Engineer: The target is a bacterial acetyltransferase: MFLKDSSNGHLVEVLDTAALFDPSETHFEGRYNWGEDLPDPEPFAKAAMIFPSGEALPRCWLDTHYRDDELRR

The starting nanobody, numbered sequentially along its chain, is: QVQLVESGGGLVQPGGSLRLSCAASGSDSRFIQMGWYRQAPGEQRESVASMLYDGKPWYADSVKGRFTISRDNAKNTVALQMNSLKPEDTAVYYCHAVESYGDFVRSYWGQGTQVTVSS

This is the structural model for those sequences.
Amino acid sequence: MFLKDSSNGHLVEVLDTAALFDPSETHFEGRYNWGEDLPDPEPFAKAAMIFPSGEALPRCWLDTHYRDDELRR
Amino acid sequence: QVQLVESGGGLVQPGGSLRLSCAASGSDSRFIQMGWYRQAPGEQRESVASMLYDGKPWYADSVKGRFTISRDNAKNTVALQMNSLKPEDTAVYYCHAVESYGDFVRSYWGQGTQVTVSS
């Protein structure tokens, strides 16, 4: 799975999808994808990531209270 | 429209301290996350510390034990207390805030404040 770092436009390989999908985690383990070189894994902030298409990440990956706003009337 | 305004940067000697502050204006929104990033010349912007709305912090390994993040949800402010500063902490520090917008998130960046630790 790949995301894009919005600050520089580089692709990031996701190495830990459990942390990525857990809204209580702000970071996930990944690495920049520079082709043949494989850098060491490092933490990446979800809030700085977008999809490779340029779309924003789902709120449910970052907000532990996502369903609370659905119940606001 | 949301604006993030940083303050507290400057020149400090190694071993010194600085306190960065950032205030969000233009919205009464609940920010699900606020935090700090930094970028040294020729390097990628890296996450330094972040804090969820409920107060759960995260720190990069390079700053653990030296930096402390805090936030005031009523004022939509976030601060970074930087102690035991080293020359490698020299960078532009950016405030970052995340709000929910429907099923998506919006993020905002400050203009940055320079921190210089000179030997």

Analyst: All structures and outcomes here are computed predictions, untested by experiment.

Engineer: Is the nanobody mutant with R to N at position 30 and K to Q at position 56 worth pursuing?

Analyst: Not for predicted binding, which is about unchanged. CDR1 loses a salt bridge to target D63 but escapes the like charge of target R59, perhaps an even trade. CDR2 loses a hydrogen bond to target S24. The starting design remains the current lead.

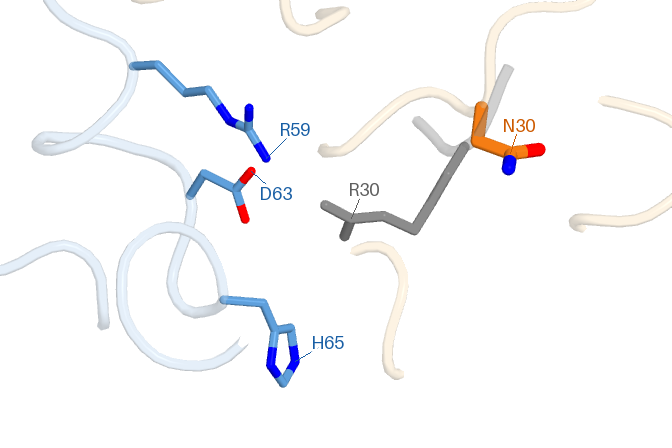
R to N at position 30, old side chain gray and new orange, with target R59, D63 and H65 in blue. Here and below, any dashes link polar atoms that lie close in one sampled model; the discussion ignores those that don't recur across predictions.

Engineer: Would R to K at position 30 with S to N at position 50 be a gain or a loss?

Analyst: A predicted loss. Lysine keeps the charge that pairs with target D63, and asparagine enlarges a CDR2 residue grazing target T26 and H27. No reliable pose emerges to explain the result.

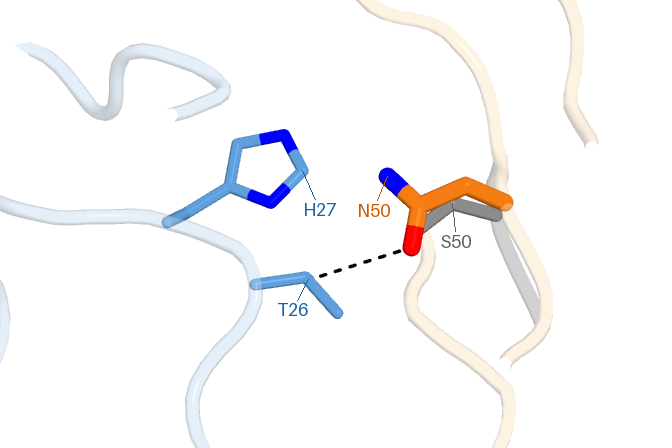
S to N at position 50, with target T26 and H27.

Engineer: Could R to K at position 30 with L to W at position 52 cost some grip?

Analyst: Yes, the modelled grip loosens. Binder L52 rests against target S24 and T26, where tryptophan may be too bulky, but the mutant's placement is uncertain and neither edit is isolated.

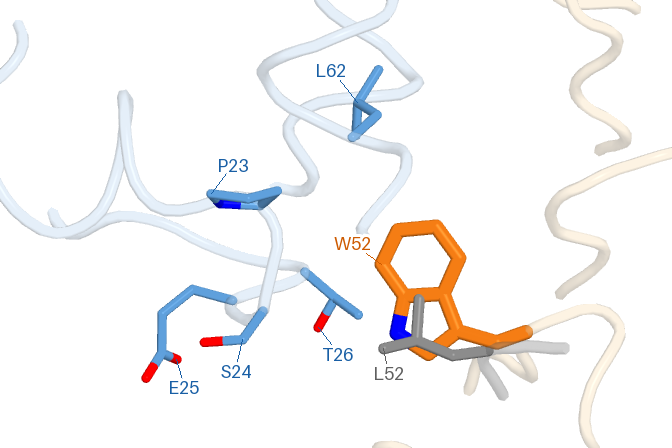
L to W at position 52, with target P23 through T26 and L62.

Engineer: Is Q to D at position 33 worth pursuing?

Analyst: Not for binding, which is predicted to stay similar. Glutamine in CDR1 lies against target T26, while the shorter aspartate only brushes it, suggesting that contact matters little.

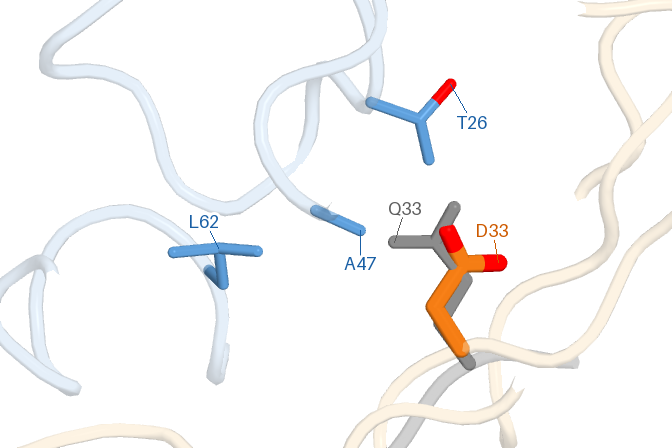
Q to D at position 33, with target T26, A47 and L62.

Engineer: Would S to Q at position 107 be a gain or a loss?

Analyst: A predicted gain, making this the current lead. The CDR3 serine hardly reaches target A47. Glutamine hydrogen-bonds to target S6 and the backbone of A47 and M49, and packs against A48. Its longer side chain apparently delivers an amide to polar groups that serine misses.

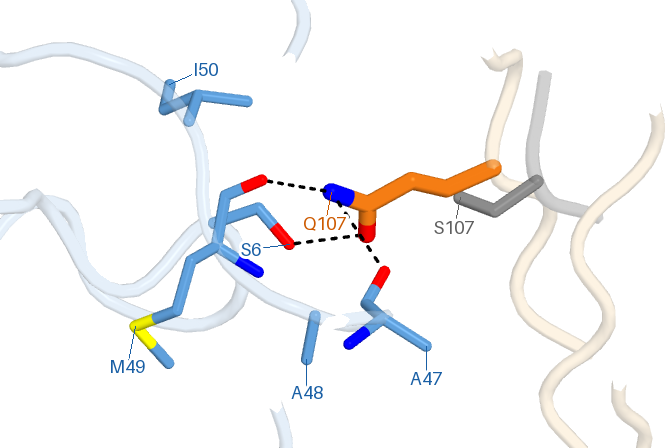
S to Q at position 107, with target S6 and A47 through I50.

Engineer: Could H to F at position 96, D to E at position 103 and F to P at position 104 weaken the grip?

Analyst: Yes, the predicted grip loosens greatly. In the current lead, these CDR3 residues meet target A47, A48, A56, R59 and Y66. Proline might distort the neighbouring backbone pairing, but without a dependable pose that is conjecture.

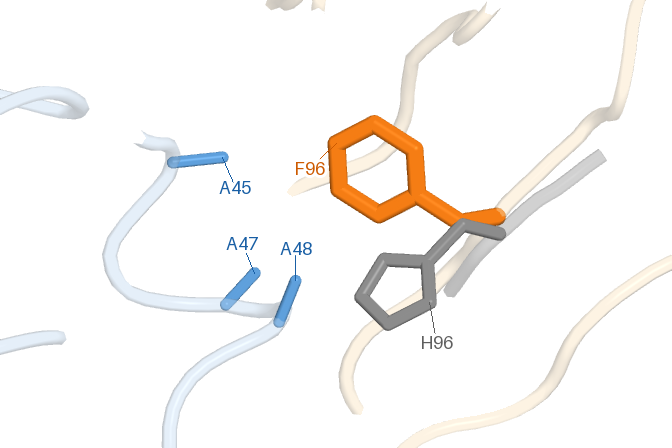
H to F at position 96, with target A45, A47 and A48.

Engineer: Is F to Y at position 104 worth taking further?

Analyst: Not for binding, which is expected to stay level. Either ring sits against target A56, and the added hydroxyl finds no steady partner.

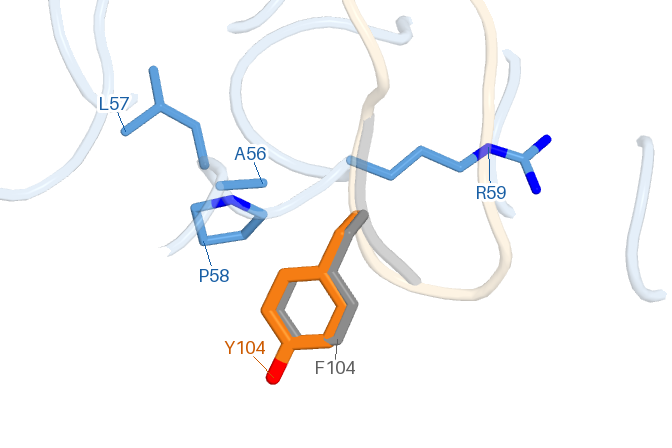
F to Y at position 104, with target A56 through R59.

Engineer: Would D to E at position 103 alone be a gain or a loss?

Analyst: Neither, by prediction. The hydrogen bond to target Y66 disappears while backbone pairing with target R59 survives, so the side-chain bond looks dispensable.

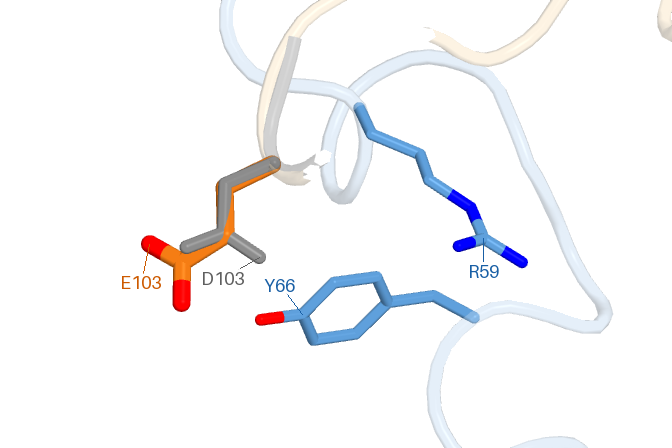
D to E at position 103, with target R59 and Y66.

Engineer: Could Q to Y at position 33, W to Y at position 58 and V to Q at position 105 cost some grip?

Analyst: Yes, the computed grip is far weaker, with no trustworthy pose. Binder W58 normally covers target H27 and P43, and binder V105 nestles against target L57, R59 and L62. A smaller ring and a polar amide may suit those patches poorly.

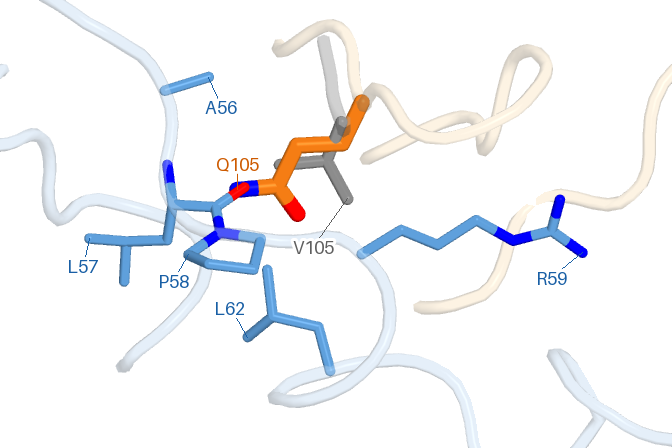
V to Q at position 105, with target A56 through R59 and L62.

Engineer: Is S to Q at position 100, with V to F at position 105 and Q to I at position 107, worth pursuing?

Analyst: No, predicted binding is far worse. Binder S100 and V105 both contact target R59, where larger residues may crowd, and isoleucine cannot make glutamine's side-chain hydrogen bonds. The mutant's own contacts are unresolved.

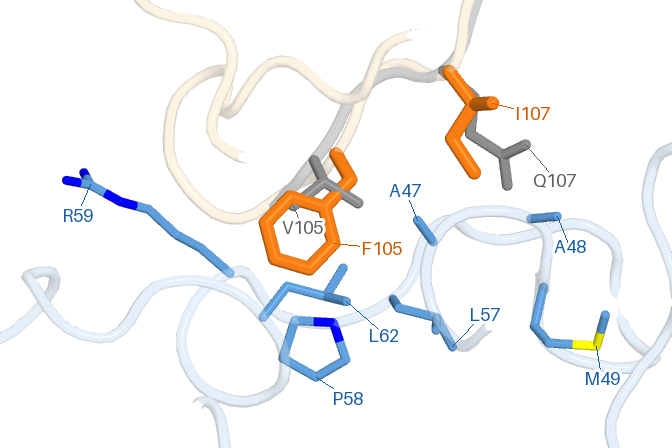
V to F at position 105 and Q to I at position 107, overlaid on the earlier pose, with target A47 through M49, L57 through R59 and L62.

Engineer: Would L to I at position 52, Y to Q at position 53 and P to T at position 57 be a gain or a loss?

Analyst: A computed gain, and all three CDR2 edits enter the current lead. Binder Q53 hydrogen-bonds to target D63 and leans on H65, where tyrosine has no steady contact. Binder I52 only skims the target, and position 57 still makes no lasting contact. Binder D54 gains bonds to target T64 and H65, and binder K56 pairs with target E25, while binder R30 loses its salt bridge. The loop may be resettling as a whole.

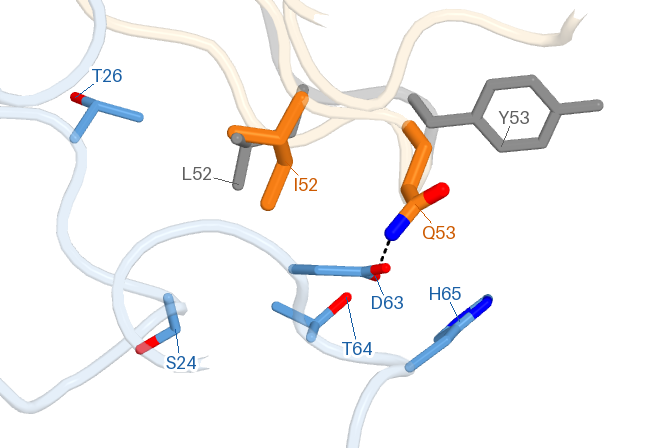
L to I at position 52 and Y to Q at position 53, with target S24, T26 and D63 through H65.

Engineer: Could D to E at position 103, F to Y at position 104 and V to N at position 105 loosen the grip?

Analyst: Yes, it is predicted to loosen. Asparagine bonds to the backbone of target L57 and P58 but loses valine's backbone pairing and its packing against target L57 and R59. The other edits are individually neutral on the previous lead, so suspicion falls on position 105.

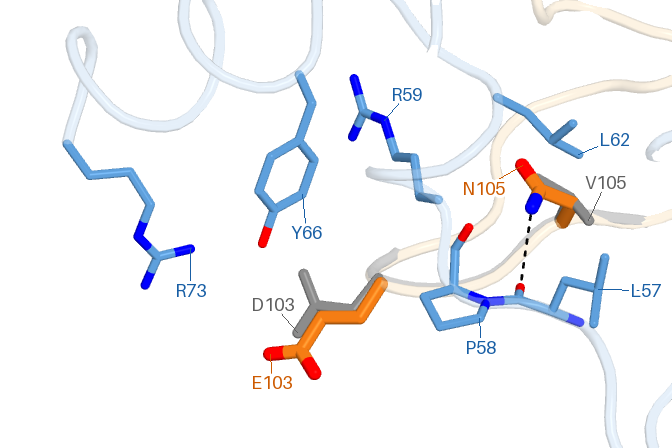
V to N at position 105 and D to E at position 103, with target L57 through R59, L62 and Y66.

Engineer: Is S to T at position 50 with E to D at position 99 worth pursuing?

Analyst: Yes, it is predicted to bind better, and both edits join the current lead. Threonine packs against target T26, plausibly through its extra methyl, whereas serine only grazes target H27. Binder position 99 has no steady contact either way, and binder D54 and S100 lose hydrogen bonds, so the contacts explain this only partly.

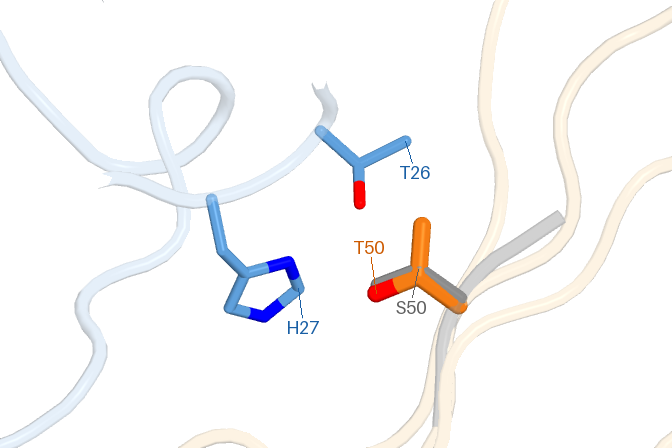
S to T at position 50, with target T26 and H27.

Engineer: Would W to Y at position 58, F to S at position 104 and V to S at position 105 be a gain or a loss?

Analyst: A modelled loss. Tyrosine keeps target H27 but loses P43. The serines give up packing on target A56, L57, R59 and L62, despite hydrogen bonds to L57. Polar bonds seem a poor substitute for that nonpolar surface.

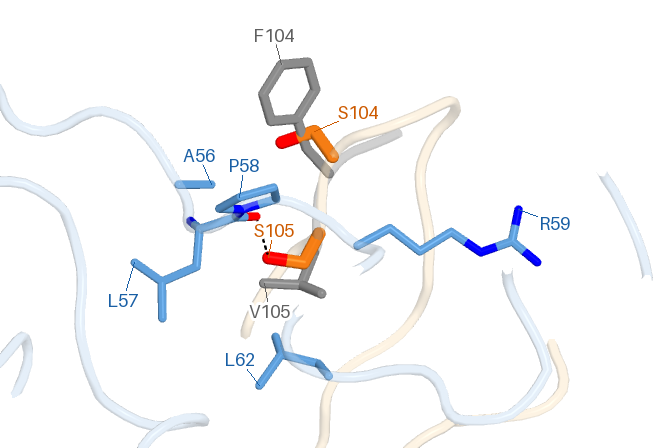
V to S at position 105 and F to S at position 104, with target A56 through R59 and L62.

Engineer: Could Q to Y at position 33 with Q to L at position 107 cost some grip?

Analyst: Yes, the predicted grip weakens sharply. Tyrosine adds packing against target T26 and A47. Leucine still touches target A48 but forfeits the hydrogen bonds to S6, A47 and M49, the likelier cause, though not an isolated one.

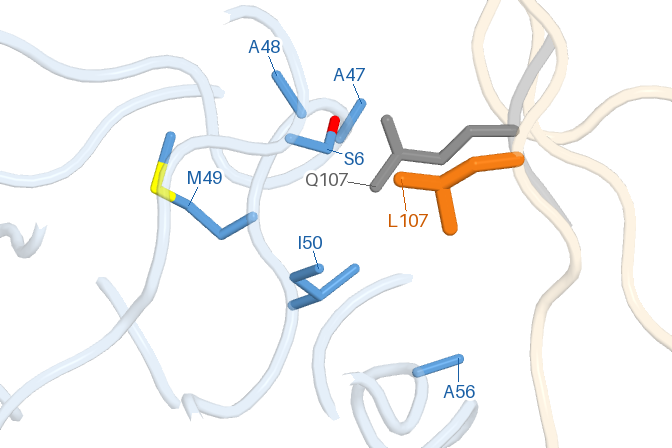
Q to L at position 107, with target S6, A47 through I50 and A56.

Engineer: Is W to K at position 58 with S to Q at position 100 worth pursuing?

Analyst: No, expected binding is far worse. A flexible charged chain replaces the ring against target H27 and P43, and a longer residue replaces the serine beside target R59. With no credible pose, either could be responsible.

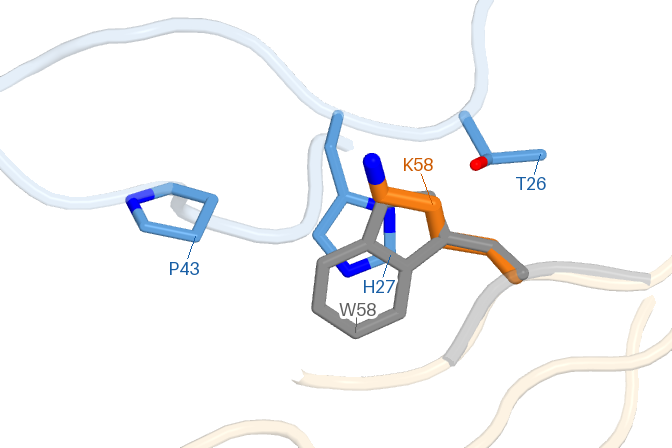
W to K at position 58, overlaid on the earlier pose, with target T26, H27 and P43.

Engineer: Which design is best overall?

Analyst: The current lead, carrying T50, I52, Q53, T57, D99 and Q107. It is predicted to bind far better than the start, with moderate confidence in its interface: QVQLVESGGGLVQPGGSLRLSCAASGSDSRFIQMGWYRQAPGEQRESVATMIQDGKTWYADSVKGRFTISRDNAKNTVALQMNSLKPEDTAVYYCHAVDSYGDFVRQYWGQGTQVTVSS

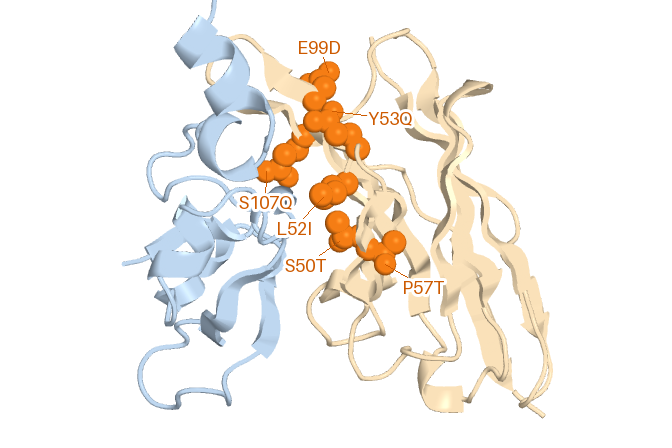
The final complex, target pale blue and binder pale orange, with side chains that differ from the start as orange spheres.

Engineer: What does this target want from a binder?

Analyst: The predictions most clearly favor glutamine at binder position 107, reaching target S6 and the backbone of A47 and M49. They also favor CDR3 backbone pairing with target L57 and R59, an aromatic ring at binder position 104 and a compact nonpolar valine at 105. Binder position 103 accepts either acid.

In CDR2, where the evidence comes from combined edits, they favor tryptophan at 58 against target H27 and P43, threonine at 50 against target T26, and glutamine at 53 bonding to target D63. Binder framework residues Y37, Q44, R45, S47 and W109 also make contact, though no edit probes them.

The predictions disfavor combinations that make binder position 107 nonpolar, make 105 polar or bulky, remove the aromatic ring at 104, or replace W58.